The starting design is a nanobody (VHH) modelled against the β-strands of a gammaproteobacterial target annotated as 3-phosphoglycerate kinase. All structures and binding effects described here are computed, not measured.

Target sequence: MKLWSWLMLLIFTSCANTYGDFLPIDLDGNYRDVGIRVDASYIGNLAAIELENTSNDLLDCKGVFHSGPEQDVIRRVVLAPGSETLLSAKFFRHVIRLKININCEVSS

Starting design: DVQLQASGGGSVQAGGSLRLSCVASQNVSIFLLLGWYRQVPGSQRERVALILGEYTGYAGSVEGRFTISRDNAKNSIYLQMNNLKPEDSAVYYCRAALYPFYWGQGTQVTVSS

Backbone model:
Amino acid sequence: MKLWSWLMLLIFTSCANTYGDFLPIDLDGNYRDVGIRVDASYIGNLAAIELENTSNDLLDCKGVFHSGPEQDVIRRVVLAPGSETLLSAKFFRHVIRLKININCEVSS
Amino acid sequence: DVQLQASGGGSVQAGGSLRLSCVASQNVSIFLLLGWYRQVPGSQRERVALILGEYTGYAGSVEGRFTISRDNAKNSIYLQMNNLKPEDSAVYYCRAALYPFYWGQGTQVTVSS
């Protein structure tokens, strides 16, 4: 009888940190016209956006990560021409639906 | 400053397996995001498998068939690809990101029917 319980526990723990199918992210804001490319993802309670500055300008970017009732996470970065970076946010709960607002403008 | 070298591509029959490797010139444990992406000519690059912090995630089309892993001692990440299908044919790229971030050169995978 006790051997069954261990088999059931092993099954549950083997799936703990592995996730299938990348979920869609609601991305908005003014970034495409100034030459920022965005690739966004979230897994578990972590969200990340990869930003690439494809323009010849120095760009000042602000990202706002929103997940359910939790407080928004704000990240800022200045990207040199041709550079890429990662902005990330960690929430208390698993992210079910992620909304990210990204605004970039030419930095003087 | 971080260089990524992808290898392990090649040709295989449908249903076969391949293991891609990506060796970094620095310790892979410092990166928040490690991943494999693929691109078919004329299409946008798509995410295949990611390690993000302590989590792993997969595109729905490869879940259950592909496995991403990391070996910190060898400064490497891997993509084990099983039960390959012709639609998996692409150039596969590895990636490591923290700040700044880096791409590998890519390795071709071709799956014949």

Numbering is sequential along each chain, not by an antibody scheme. In the binder's CDR2, Thr56 and Tyr58 pair backbone to backbone with the target strand around Tyr19, while Leu50, Leu52 and Tyr55 together cover target Phe22, Ile43 and Leu46. CDR1 and CDR3 gather around target Leu86, and binder Arg95 forms salt bridges with target Glu50 and Glu84.

## Step 1: L50W

The predicted effect of L50W, in CDR2, is to reduce binding. Leu50 rests against target Phe22, whereas the tryptophan variant cannot be placed reliably on the target. The rigid indole may be too broad for this site. Leucine stays.

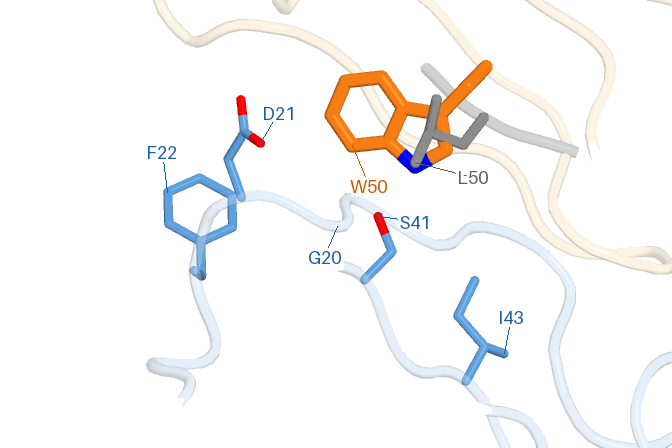
L50W, with the old side chain in gray, the new one in orange, and target residues including Phe22, Ser41 and Ile43 in blue. Only one of the repeated predictions is pictured each time, with dashes for its possible hydrogen bonds; the description keeps to bonds found in a majority of the models.

## Step 2: G57L

The G57L mutant is expected to bind more avidly than the running best. Gly57 in CDR2 only grazes the target, but leucine lies against target Gly20, Phe22 and Ile43, and binder Thr56 gains a backbone hydrogen bond to target Gly20. Covering this hydrophobic patch apparently outweighs the contacts that binder Tyr55 loses with target Asn17, Tyr19 and Asn45. G57L is carried forward.

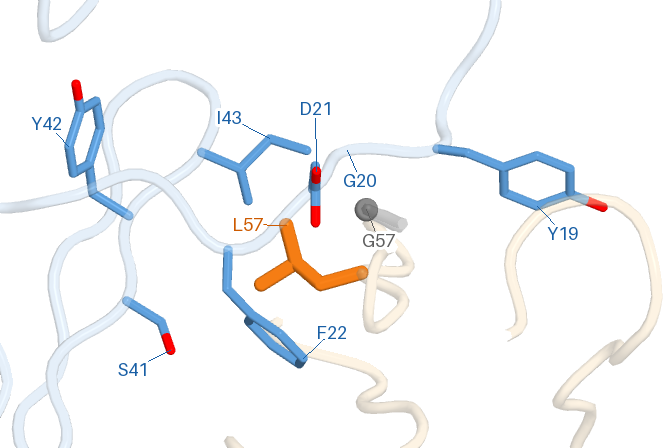
G57L beside target Gly20, Phe22 and Ile43.

## Step 3: L57W

Adding L57W is predicted to make binding much weaker. Leucine's fit against target Gly20, Phe22 and Ile43 gives way to an uncertain binding mode. The space left by glycine seems to admit an aliphatic chain but not a fused ring system. Leu57 is retained.

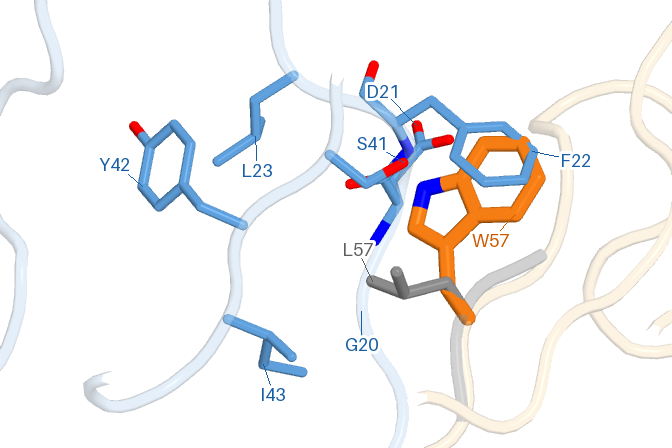
L57W, laid onto the earlier design's pose, near target Gly20, Phe22 and Ile43.

## Step 4: L52W

L52W sharply reduces computed binding. Leu52 in CDR2 nestles among target Ser41, Ile43, Leu46 and Ala48, and no dependable complex emerges with tryptophan. A site this closely surrounded probably lacks room for the extra bulk, and the change is dropped.

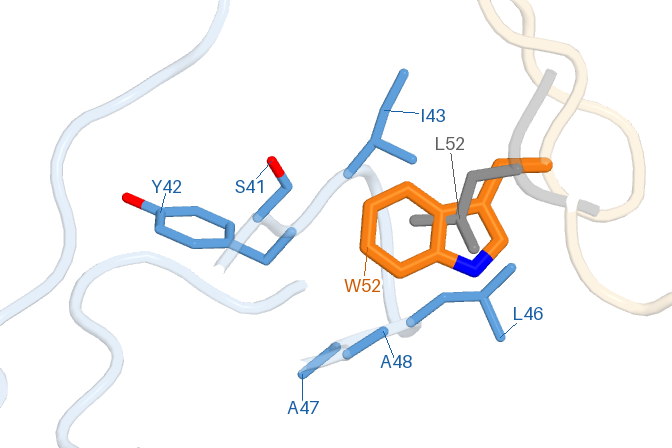
L52W among target Ser41, Ile43, Leu46 and Ala48.

## Step 5: L33I

The L33I mutant is expected to bind less avidly than the running best. Leu33 in CDR1 touches target Glu50 and Leu86, while isoleucine reaches only Leu86. Binder Tyr37 also loses its packing against target Glu50, and binder Arg47 its hydrogen bond to target Ser41. Since the two side chains are equal in size, branching nearer the backbone is the likely problem. Leu33 stays.

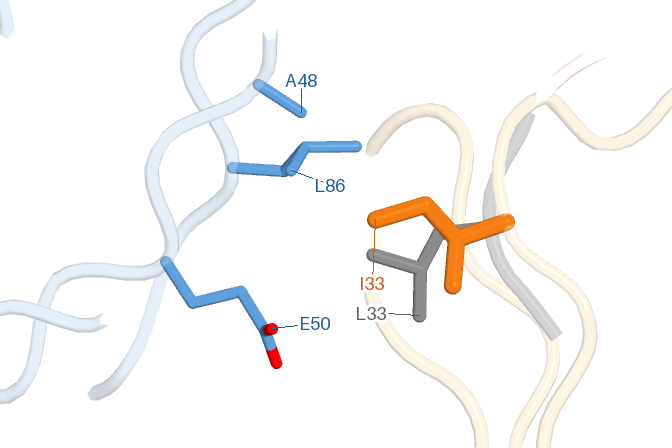
L33I next to target Ala48, Glu50 and Leu86.

## Step 6: L50K

Introducing L50K is predicted to make binding tighter. Lysine keeps leucine's contact with target Phe22 and adds salt bridges to target Asp39 and Glu50 and a hydrogen bond to target Ser41. Binder Arg47 gives up its own bond to that serine and forms a salt bridge with target Asp39. A slender chain with a charged tip seems to suit this boundary between aromatic and acidic surface, where tryptophan offers mainly bulk. L50K is kept.

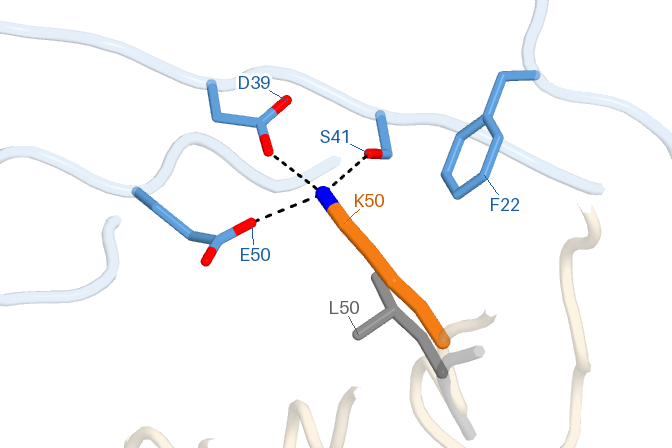
L50K with target Phe22, Asp39, Ser41 and Glu50.

## Step 7: Y58S

Y58S leaves modelled binding about as it was. This CDR2 position trades ring packing on target Tyr19 for a hydrogen bond, keeps its backbone pairing with target Gly20 and adds pairing with target Phe22. The gains may simply offset the loss. The running best keeps Tyr58.

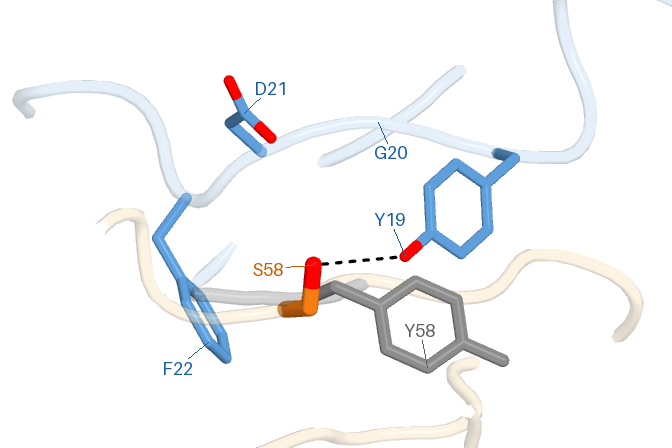
Y58S alongside target Tyr19, Gly20 and Phe22.

## Step 8: L33G, Y58L and Y99R

The mutant combining L33G, Y58L and Y99R is expected to bind far less avidly than the running best. Gly33 loses leucine's contacts with target Glu50 and Leu86, and binder Lys50 no longer bridges to target Asp39. Leu58 preserves tyrosine's contacts, and position 99 in CDR3 remains peripheral. The gap at position 33 is a plausible cause, but that change is not tested alone. None is kept.

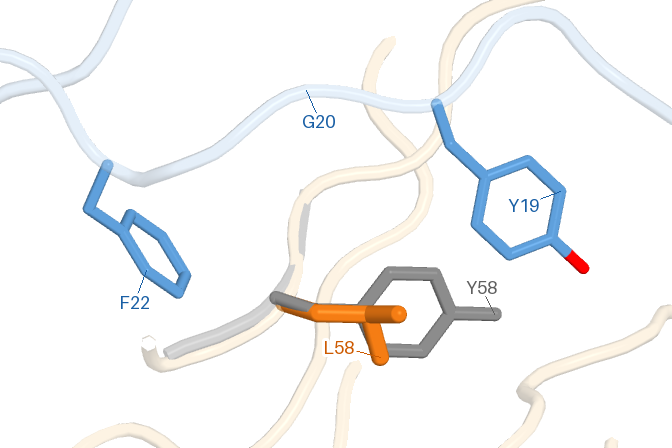
Y58L alongside target Tyr19, Gly20 and Phe22.

## Step 9: L33W

Adding L33W is predicted to make binding much weaker. Leucine fits against target Glu50 and Leu86, whereas the tryptophan variant finds no convincing placement. Together with the isoleucine and glycine variants, this suggests that both leucine's size and its shape matter. Leu33 remains.

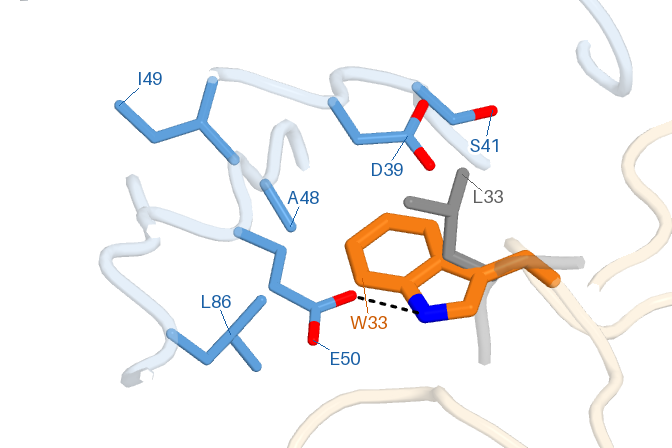
L33W near target Ala48, Glu50 and Leu86.

## Step 10: P100R

P100R has essentially no effect on computed binding. Neither proline nor arginine makes a lasting target contact from this CDR3 position, so the new charge appears to have no partner. The change is not adopted.

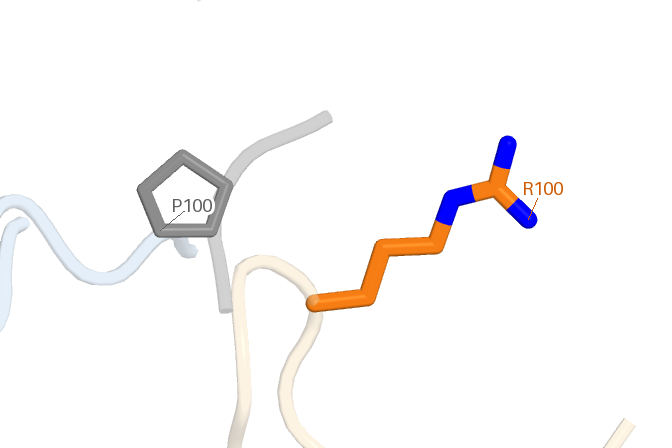
P100R, with the old binder laid onto the new pose and no target residue near enough to draw.

## Step 11: T56I

The T56I mutant is expected to bind more avidly than the running best. Isoleucine retains threonine's backbone hydrogen bonds to target Thr18 and Gly20 and now leans on target Tyr19, while binder Tyr55 picks up target Leu46. Threonine and isoleucine are both β-branched and suit a strand, so the gain plausibly comes from added nonpolar contact. T56I is carried forward.

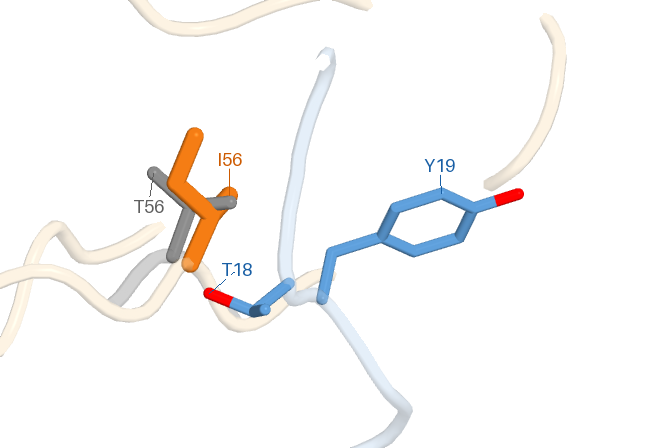
T56I beside target Thr18 and Tyr19.

## Step 12: Y99T

With Y99T, predicted binding is little different. Tyr99 hydrogen-bonds to target Thr85 through its backbone, and threonine also bonds to that residue. The ring seems dispensable, but the running best is unchanged.

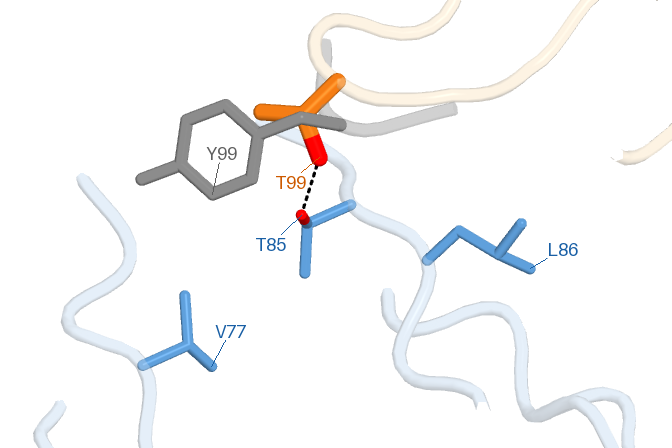
Y99T near target Val77, Thr85 and Leu86.

## Step 13: F101V

F101V leaves modelled binding roughly where it was. Phe101 in CDR3 spans target Glu50, Glu84, Thr85 and Leu86, of which valine keeps Glu84 and Thr85. The ring's longer reach appears to add little. The change is set aside.

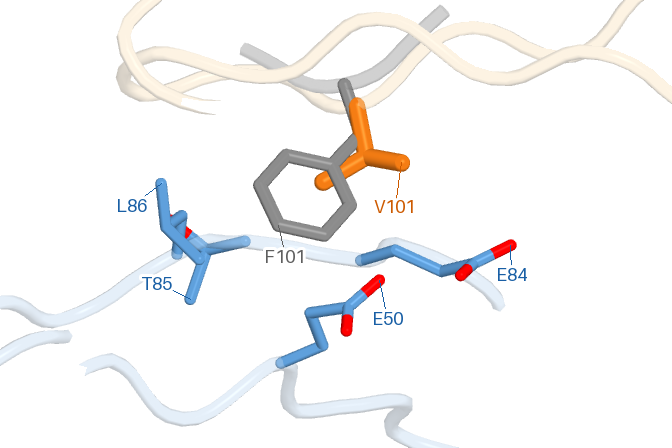
F101V with target Glu50, Glu84, Thr85 and Leu86.

## Step 14: F101S

The F101S mutant is expected to bind much as the running best does. Of phenylalanine's partners, serine retains only target Glu84, against which binder Trp103 stops packing. A new backbone hydrogen bond between binder Leu98 and target Leu86 may compensate. The running best keeps Phe101.

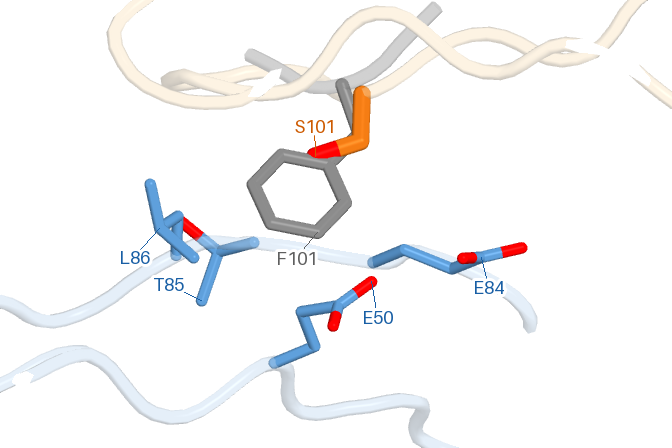
F101S with target Glu50, Glu84, Thr85 and Leu86.

## Step 15: Y55V

Introducing Y55V is predicted to make binding far weaker. Tyr55 in CDR2 lies across target Thr18, Ile43, Gly44 and Leu46, and the valine variant has no well-defined complex. Lost packing or poor tolerance of a β-branched residue in this loop could be responsible. The change is rejected.

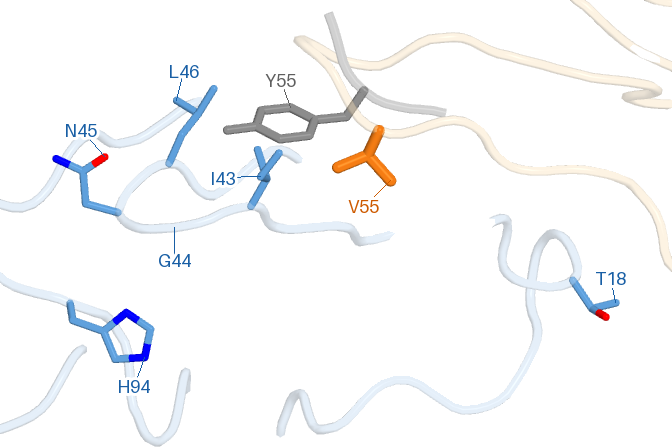
Y55V near target Thr18, Ile43, Gly44 and Leu46.

## Step 16: L32Y, L52I and L57M

Together, L32Y, L52I and L57M reduce computed binding. Tyr32 in CDR1 keeps target Leu86, adds target Ser88 and hydrogen-bonds to the backbone of target Ala47 and Ala89. Met57 extends leucine's contacts to target Ser41 and Tyr42. Ile52, however, loses target Ile43 and Ala48, holding only Leu46. That loss may outweigh the gains, although the three effects cannot be separated. None is kept.

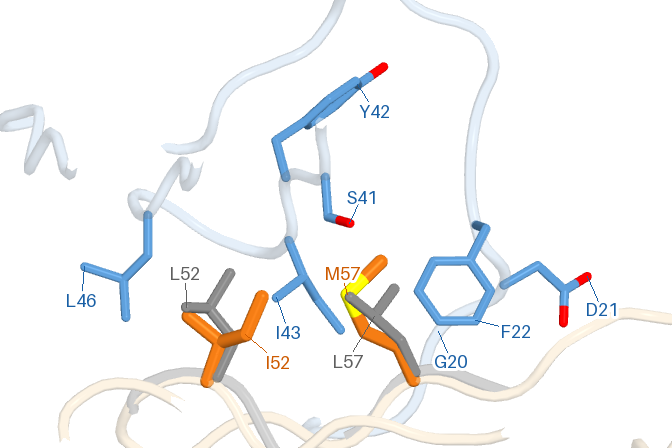
L57M and L52I among target Phe22, Ser41, Tyr42, Ile43 and Leu46.

## Step 17: Y55G, Y99T and F101V

The mutant combining Y55G, Y99T and F101V is expected to bind more avidly than the running best. Gly55 gives up tyrosine's packing and merely brushes target Thr18 and Ile43. Thr99 keeps the backbone bond to target Thr85, and Val101 again touches only target Glu84 and Thr85. Elsewhere, binder Leu32 gains target Leu46, and binder Leu52 gains target Tyr42.

The two CDR3 changes are each neutral alone, which points toward Y55G or a joint effect. Glycine may allow a loop conformation that valine disfavors, though the contacts do not establish this. All three changes are carried forward.

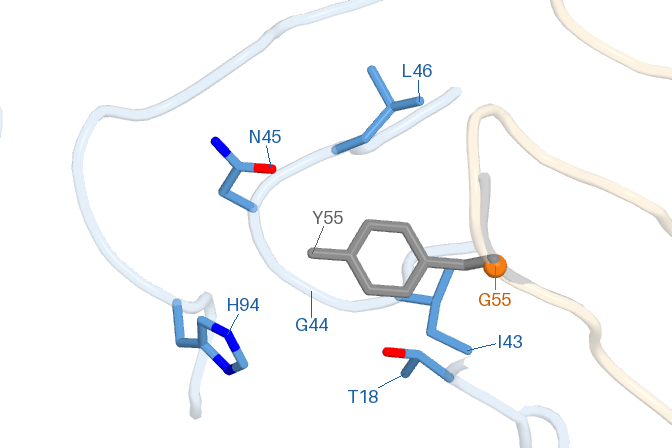
Y55G near target Thr18, Ile43, Gly44 and Leu46.

## Step 18: L98G

Adding L98G is predicted to make binding tighter. Both leucine and glycine only skim target Leu86 from this CDR3 position, and binder Arg95 loses its packing against target Glu50 while keeping the salt bridge. The contacts do not explain the gain; relief of loop strain is one possibility. L98G is kept.

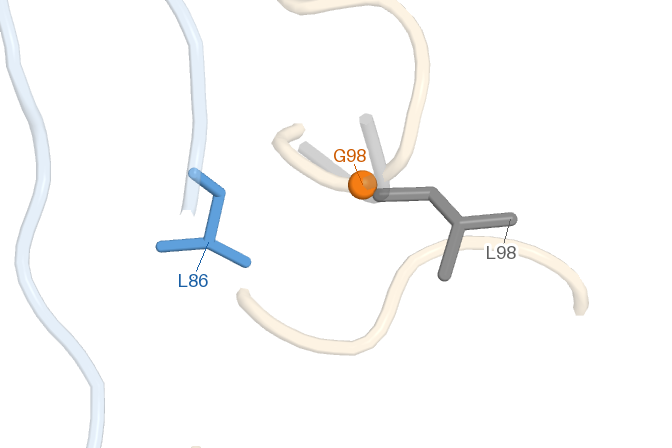
L98G beside target Leu86.

## The resulting design

The overall best design carries L50K, Y55G, T56I, G57L, L98G, Y99T and F101V. It is predicted to bind far better than the start, with a confidently modelled interface.

Final design: DVQLQASGGGSVQAGGSLRLSCVASQNVSIFLLLGWYRQVPGSQRERVAKILGEGILYAGSVEGRFTISRDNAKNSIYLQMNNLKPEDSAVYYCRAAGTPVYWGQGTQVTVSS

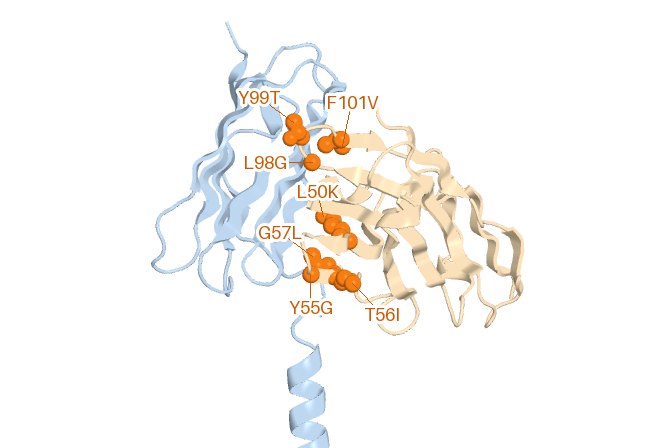
The whole final complex, with the target in pale blue, the binder in pale orange and side chains that differ from the start as orange spheres.

The predictions favor a binder whose CDR2 backbone, at positions 56 and 58, pairs with target Thr18 and Gly20, supported by medium-sized aliphatic side chains. Binder Ile56 covers target Tyr19, Leu57 covers target Phe22 and Ile43, and Leu52 sits among target Tyr42, Ile43, Leu46 and Ala48. Binder Leu32 and Leu33 hold target Leu86. Positive charge is favored where it has a partner, with binder Arg47, Lys50 and Arg95 meeting the acidic band of target Asp39, Glu50 and Glu84.

The predictions disfavor tryptophan at binder positions 33, 50, 52 and 57, isoleucine at 33 and valine at 55. Large side chains appear unnecessary at binder positions 99 and 101, and glycine is favored at 98 and, alongside Thr99 and Val101, at 55.